# Recognition of a HicB family antitoxin by a nanobody

The starting design was a 124-residue nanobody modelled against a type II toxin-antitoxin system HicB family antitoxin from a candidate division KSB1 bacterium.

Target sequence: MNKTQAGFIVLTVIFKFEDDVWTAECKELGTATFGDTIQEAERDIQEAILLHLNTLEQVGERERFFREHDIEIYPTKPQMMHIDLPFDPGILVSQRIEPVNQLVCA

Starting nanobody: QVQLVESGGGLVQAGGSLKVSCAASGRGFRYYVLAWFRQAPGKEREFVSGIWRDGSAKYADSVKGRFTISRDNTKNTVSLQMDSLKPEDTAVYYCAASKYSTFGFYLEKAYDYWGQGTQVTVSS

Folding the sequences together gives this model.
């Protein structure tokens, strides 16, 4: 008898302008994409994150992946966290709080 | 957007070697995840090999040690060197590309761009 509740993970996305495109990488998941503008890269990295997480759930690999990559699921929405940022004019960092389903015993 | 065209397929005897190549047109080739899939008659299309933008590669267990994927970002090509070929490698080989580097790289649904395929036939 399992129920799902929202849990939360904290993700860090790094945007870089390189070779005339914007690249975006999610550090915790290792997923990445690129776009011609920062807005395109921002939209596309969100799609990549969702695809990654949905695929992990569908194939039953989420628990192993999160454990191997030290990804903590918080039971409530976490507070804003300080991110160490190098000052580089070509690098932007965004912190995202992503909801995920969490199994709980009923 | 990217367009993909495969070449290099053909008939080869078991134990032989063959190289298939895929030419890409469009911007941003060096940032795509590139993959080869194959489909034998009457079977579902299956992942063969993939290569990420940093050059790292993954292989299906059935081809590890026999196949080598490579990419040339100067010529916008991805290639699959196939050695020690077996009759079970007979299939149409498809080149695929995705803007996303993500966990599901071995699944068809991760790839939005596909070539037309090239036939590889391995005879006994």
């Amino acid at each position: 008898m399992n129920k799902t509740q929202a849990g939360f993970i904290v993700l860090t996305v790094i945007f870089k302008f390189e070779d005339d495109v914007w690249t975006a990488e999610c550090k915790e998941l290792g997923t990445a994409t690129f776009g011609d503008t920062i807005q395109e890269a921002e939209r596309d990295i969100q799609e990549a994150i969702l695809l990654h997480l949905n695929t992990l759930e569908q194939v039953g690999e989420r628990e192993r992946f999160f454990r191997e990559h030290d990804i903590e699921i918080y039971p409530t929405k976490p507070q804003m966290m300080h991110i160490d940022l190098p000052f580089d004019p070509g690098i932007l960092v965004s912190q995202r709080i992503e909801p995920v389903n969490q199994l709980v015993c009923a | 957007q990217v367009q993909l065209v495969e070449s290099g397929g053909g008939l080869v005897q078991a134990g032989g070697s063959l190289k298939v190549s895929c030419a890409a047109s469009g911007r941003g080739f060096r940032y795509y995840v590139l993959a080869w899939f194959r489909q034998a008659p009457g079977k579902e299309r299956e992942f063969v090999s993939g290569i990420w933008r940093d050059g790292s590669a993954k292989y299906a267990d059935s081809v590890k040690g026999r196949f080598t994927i490579s990419r040339d970002n100067t010529k916008n090509t991805v290639s699959l060197q196939m050695d020690s070929l077996k009759p079970e490698d007979t299939a149409v080989y498809y080149c695929a590309a995705s803007k996303y580097s993500t966990f599901g790289f071995y699944l068809e649904k991760a790839y939005d761009y596909w070539g037309q395929g090239t036939q590889v036939t391995v005879s006994s």

All structures and binding outcomes here were predicted by computer, not measured. Residues are numbered sequentially along each chain, without an antibody numbering scheme.

The binder's CDR1 loop lay against target F34 and the acidic residues D19 and D36. Its CDR3 followed the target strand from T31 to F34, making backbone hydrogen bonds, then crossed a helix bearing L51, H52, T55 and V59. Each candidate was made from the best binder so far, called the parent sequence.

## 1. R27K and R30T

In CDR1, R27 paired with target D36 and hydrogen-bonded to the D20 backbone, while R30 paired with target D19. Relative to the parent sequence, R27K with R30T left the predicted association about the same, and neither was kept.

K27 formed salt bridges with target D20 and D36, whereas T30 made no lasting contact. The bridge from position 30 was apparently dispensable, or its loss was offset.

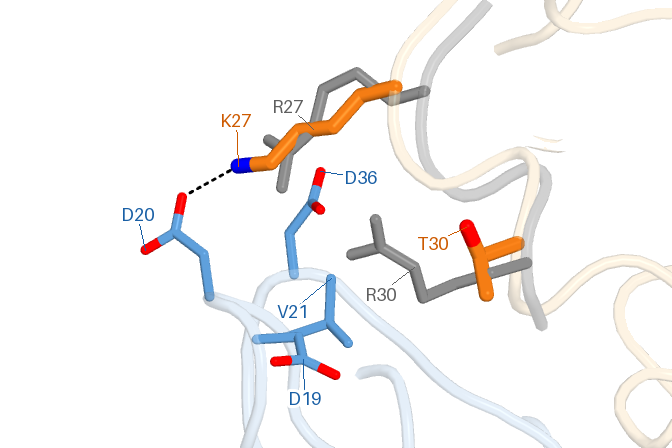
R27K and R30T near target D19, D20 and D36, with old side chains gray, new ones orange and target residues blue. Dashes in these pictures mark polar contacts in a single prediction; the description keeps to bonds found in a majority of the models.

## 2. R30H and G104R

Binder R30 formed a salt bridge with target D19, and G104 in CDR3 grazed target T55. With R30H and G104R, predicted affinity fell sharply.

The complex could not be modelled reliably, so no contacts explained the loss. One possibility was that arginine needed more room than glycine had left beside the helix.

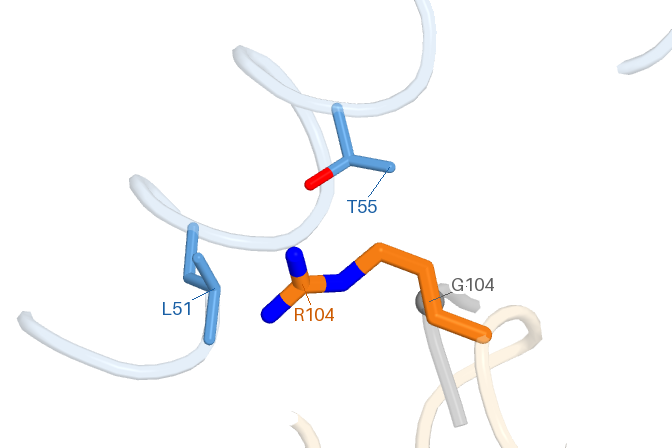
G104R beside target L51 and T55.

## 3. Y31R and Y106F

Y31 in CDR1 hydrogen-bonded to target D19 and lay against V21, T23 and F34, while Y106 in CDR3 just reached target V59. The Y31R and Y106F candidate was predicted to bind far more strongly and became the parent sequence.

R31 retained contact with target V21 and F34, formed a salt bridge with D19 and hydrogen-bonded to the E18 backbone. F106 settled against target T55 and V59. A cation plausibly suited the acidic patch, and a ring without a hydroxyl the helix, but their contributions could not be separated.

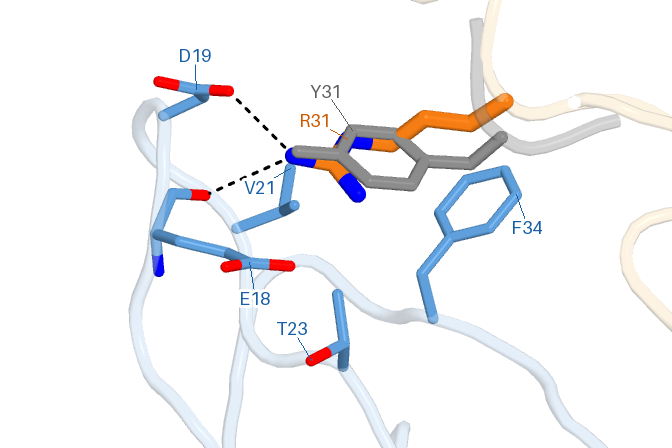
Y31R among target E18, D19, V21, T23 and F34.

## 4. F103I and L107I

This candidate carried F103I and L107I in CDR3. F103 had nestled among target H52, T55, L56, V59 and E61, and L107 had rested on target T55. Predicted binding moved steeply downward.

I107 still met target T55, but I103 touched only H52 and lost the backbone hydrogen bond to it. The shorter, branched side chain probably could not cover the ring's site.

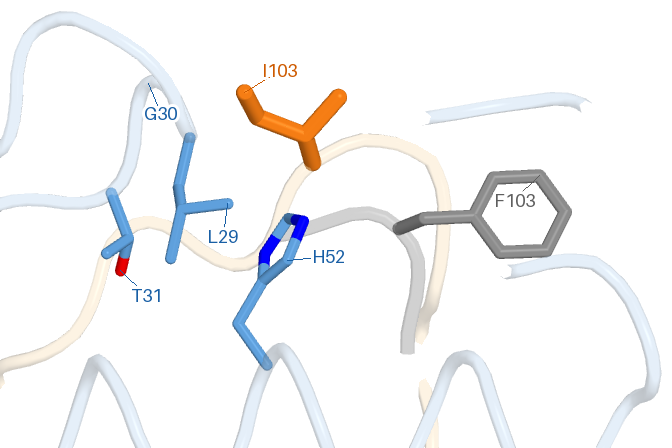
F103I near target L29, G30, T31 and H52, with the earlier binder superimposed on the new pose.

## 5. Y100F and G104T

Y100 in CDR3 lay on target T33, D44 and A48 and hydrogen-bonded to E47; G104 skimmed target L51 and T55. Compared with the parent sequence, Y100F with G104T greatly weakened the modelled association.

F100 stayed packed but lost the hydrogen bond. T104 pressed on target L51 and T55, while binder S101 and T102 lost packing contacts. Either the missing hydroxyl or crowding of the loop could have been responsible.

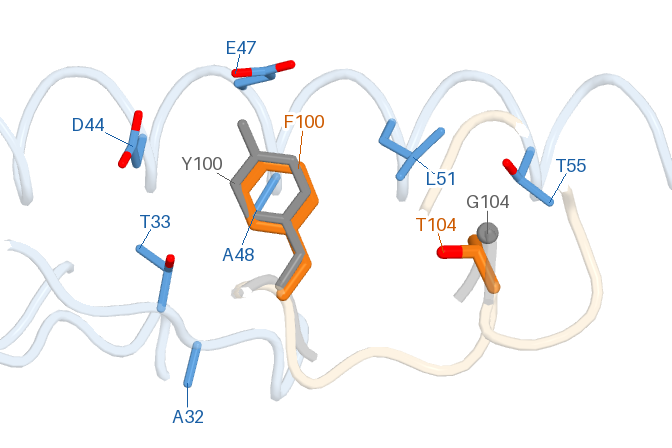
Y100F and G104T with target T33, D44, E47, A48, L51 and T55.

## 6. F106S

Binder F106 covered target T55 and V59. When F106S alone was introduced, expected affinity dropped greatly.

Serine made no persistent contact, and the rest of the interface held. The likely cost was the loss of nonpolar burial over the threonine and valine methyl groups.

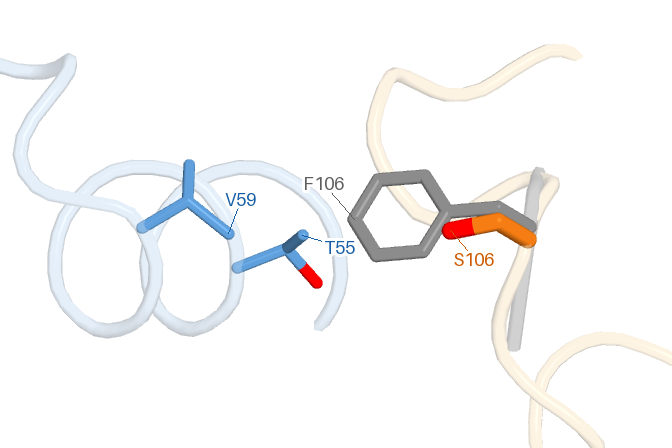
F106S opposite target T55 and V59.

## 7. F106W and K109E

In CDR3, F106 lay on target T55 and V59, and K109 on target L51. Computed binding of the F106W and K109E candidate was weaker than that of the parent sequence.

W106 kept only target T55, while E109 still touched L51. The larger ring may have fitted poorly, or the added negative charge may have been unfavorable near an acidic target.

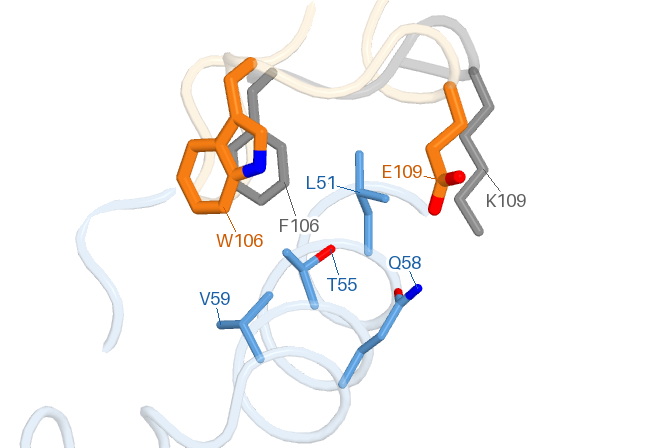
F106W and K109E along target L51, T55, Q58 and V59.

## 8. F103S and L107G

F103S replaced the ring lodged between target H52 and E61, and L107G removed a side chain resting on target T55. The predicted direction of binding was sharply downward.

Neither new residue held a contact, and neighboring T102 lost hydrogen bonds to the target's helical backbone. Removing both hydrophobic groups probably loosened the loop's seating.

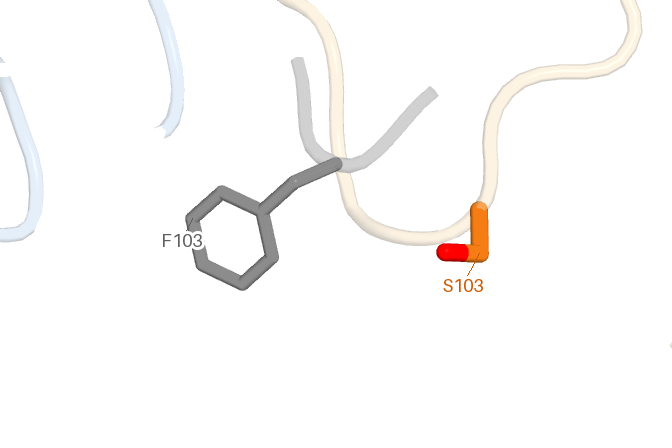
F103S, with the earlier binder superimposed on the new pose and no target residue near enough to draw.

## 9. G104K

Binder G104 lightly brushed target L51 and T55. Relative to the parent sequence, G104K greatly weakened the predicted association.

Lysine reached target T55, but binder S101 lost its packing on target A32, and T102 its hydrogen bonds to the target backbone at A48 and H52. This lone edit suggested that a long side chain here displaced the loop.

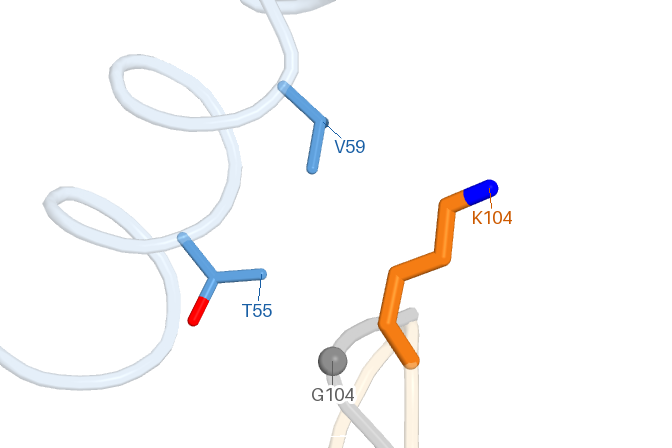
G104K near target T55 and V59, with the earlier binder superimposed on the new pose.

## 10. G28N and G104A

G28 in CDR1 had no stable contact, and G104 scarcely met target L51 and T55. With G28N and G104A, predicted affinity rose, and both edits entered the parent sequence.

N28 now lay against target F34, and A104 against target L51 and T55. A methyl group may have filled a space too tight for lysine, although the asparagine could also have supplied the gain.

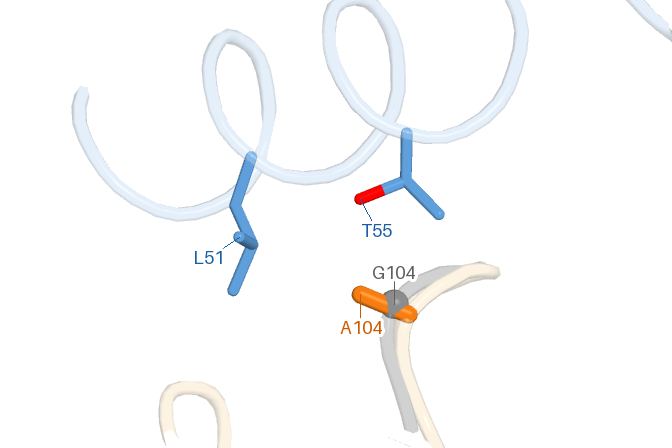
G104A beside target L51 and T55.

## 11. N28L and A104Q

Binder N28 touched target F34, and A104 touched target L51 and T55. The N28L and A104Q candidate was expected to bind far more weakly than the parent sequence.

L28 preserved its contact, but Q104 lost target L51, and adjacent F103 lost target T55, V59 and its hydrogen bond to H52. Bulk at position 104 seemed to pry the ring from its site.

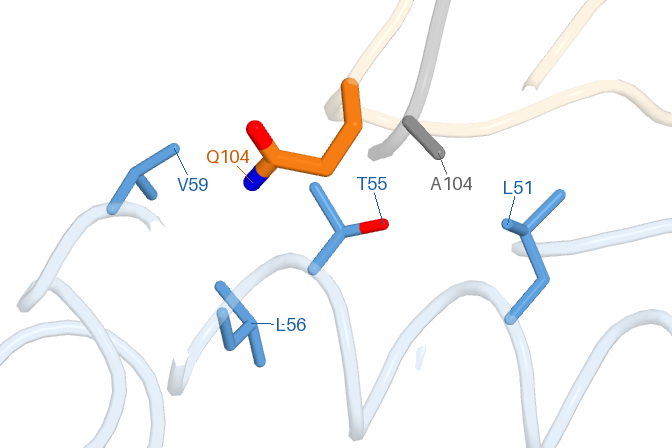
A104Q with target L51, T55, L56 and V59.

## 12. Y100W and F103P

Y100W altered the tyrosine that spanned target T33, D44, E47 and A48, and F103P the ring seated by target H52. Modelled binding declined steeply.

W100 touched only target A48 and L51, and P103 had no lasting contact. Proline lacks both an aromatic ring and a backbone NH, and tryptophan may have been too large; either could account for the loss.

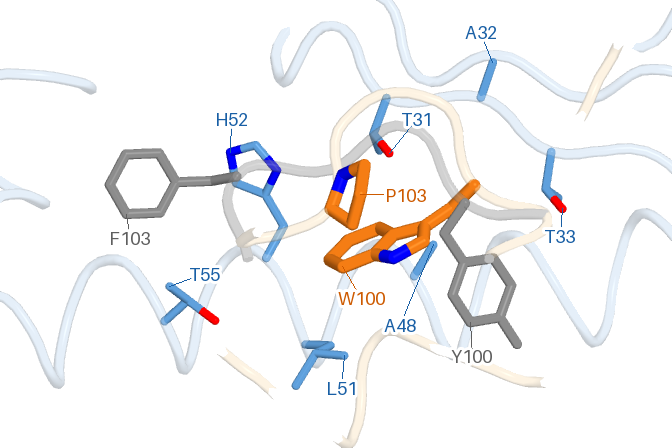
Y100W and F103P near target T33, A48, L51, H52 and T55.

## 13. F103S and A104L

Binder F103 and A104 together covered the target helix from L51 to E61. Against the parent sequence, F103S with A104L greatly weakened the computed association.

S103 only grazed target H52 and F65, L104 met H52 and T55, and binder F106 lost its hold on the helix. A neighboring leucine apparently could not substitute for the ring.

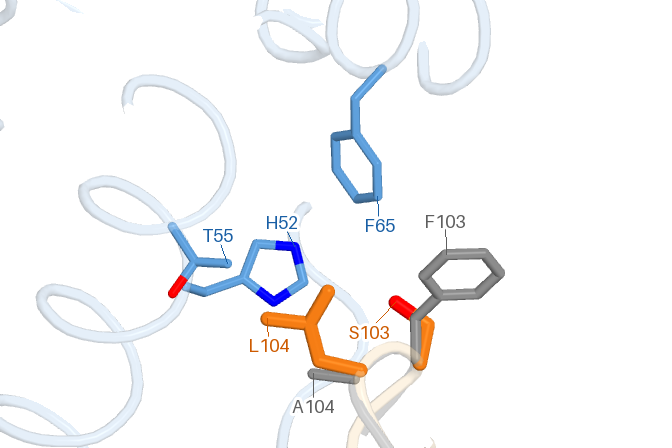
F103S and A104L near target H52, T55 and F65, with the earlier binder superimposed on the new pose.

## 14. D112H

D112, late in CDR3, had no regular contact with the target. With D112H, predicted affinity increased, and this candidate became the parent sequence.

H112 found no partner either, so direct contacts did not explain the gain. Removing a negative charge may have eased repulsion from target E47, which D112 had approached in candidates 5 and 8.

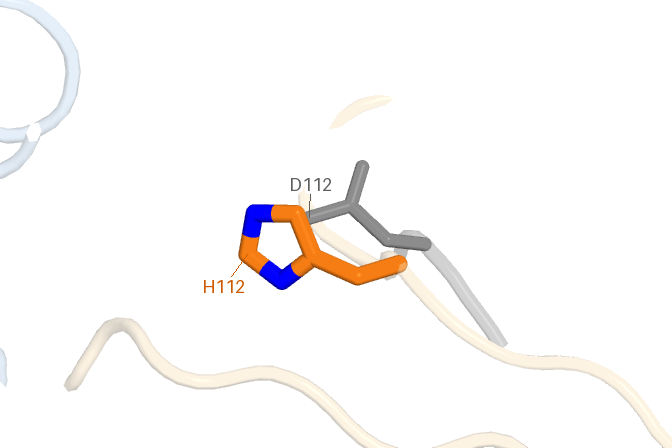
D112H, with no target residue near enough to draw.

## 15. Y32F

Y32 in CDR1 rested against target F34. Predicted binding of the Y32F candidate was on par with that of the parent sequence, which was retained.

F32 made the same contact, suggesting that the hydroxyl contributed little.

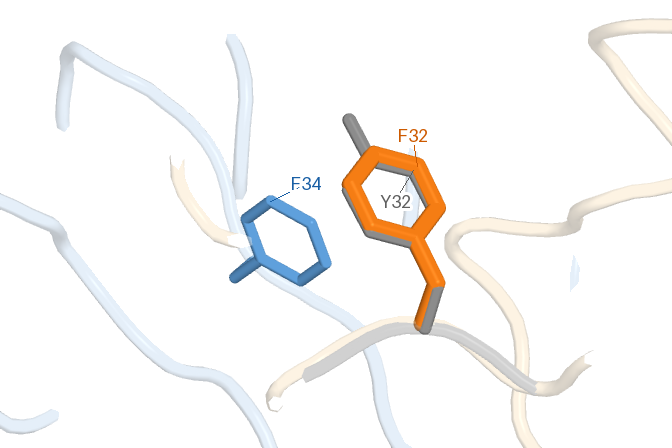
Y32F against target F34.

## 16. L107P

L107P changed the CDR3 leucine lying on target T55. The direction of predicted binding was downward.

Proline only brushed target L51 and T55, and binder F103 lost target T55, V59 and its hydrogen bond to H52. The constrained backbone probably reshaped the loop beyond the edited position.

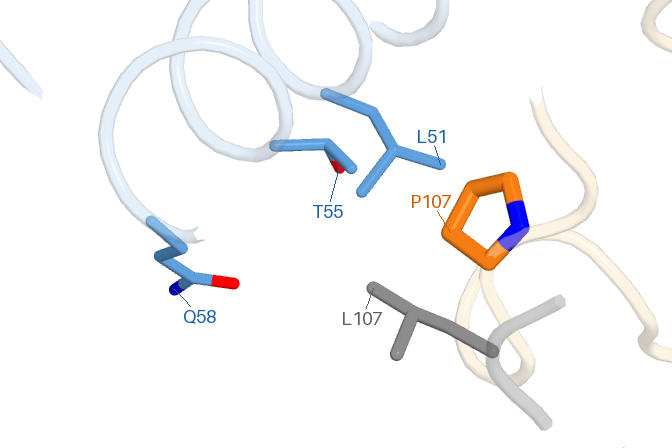
L107P near target L51, T55 and Q58.

## 17. K99R and Y100F

K99 in CDR3 contacted target T33 and F34 and paired with E40 and D44, while Y100 hydrogen-bonded to target E47. K99R with Y100F did not appreciably alter the predicted association, and the parent sequence stood.

R99 kept all but the bridge to target E40, and F100 kept the packing without the hydrogen bond. Unless arginine compensated, the hydroxyl was dispensable, pointing to G104T as the likelier liability in candidate 5.

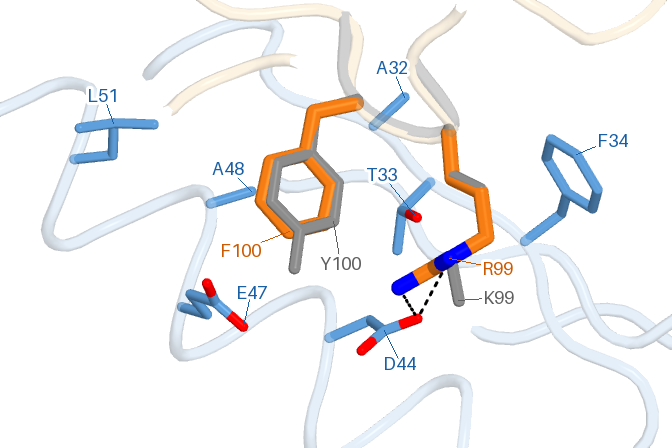
K99R and Y100F with target T33, F34, D44, E47 and A48.

## The resulting design

The best design was candidate 14, which carried G28N, Y31R, G104A, Y106F and D112H. Its interface was modelled with confidence, and its predicted binding far exceeded that of the start.

Final nanobody: QVQLVESGGGLVQAGGSLKVSCAASGRNFRRYVLAWFRQAPGKEREFVSGIWRDGSAKYADSVKGRFTISRDNTKNTVSLQMDSLKPEDTAVYYCAASKYSTFAFFLEKAYHYWGQGTQVTVSS

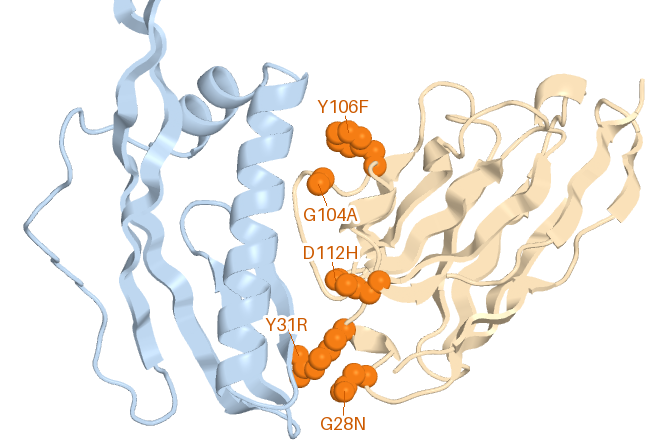
The whole final complex, with the target pale blue, the binder pale orange and side chains differing from the start as orange spheres.

## What the target wants from a binder

The predictions favored a closely fitted, nonpolar CDR3 against the target helix: phenylalanine at binder positions 103 and 106, alanine at 104 and leucine at 107. Single edits supported the roles of F106 and L107. Every replacement of F103 fared far worse, though each came with a second edit.

Along the target strand, the favored binder kept backbone hydrogen bonds from positions 99 and 101, a cation at 99 and a six-membered aromatic ring at 100. In CDR1, it presented R31 to target E18 and D19, with N28 and an aromatic residue at 32 against target F34, although R31 and N28 arrived only in paired edits.

The predictions argued against anything larger than alanine at 104, serine at 106, proline at 107, and negative charge at 112 and possibly 109.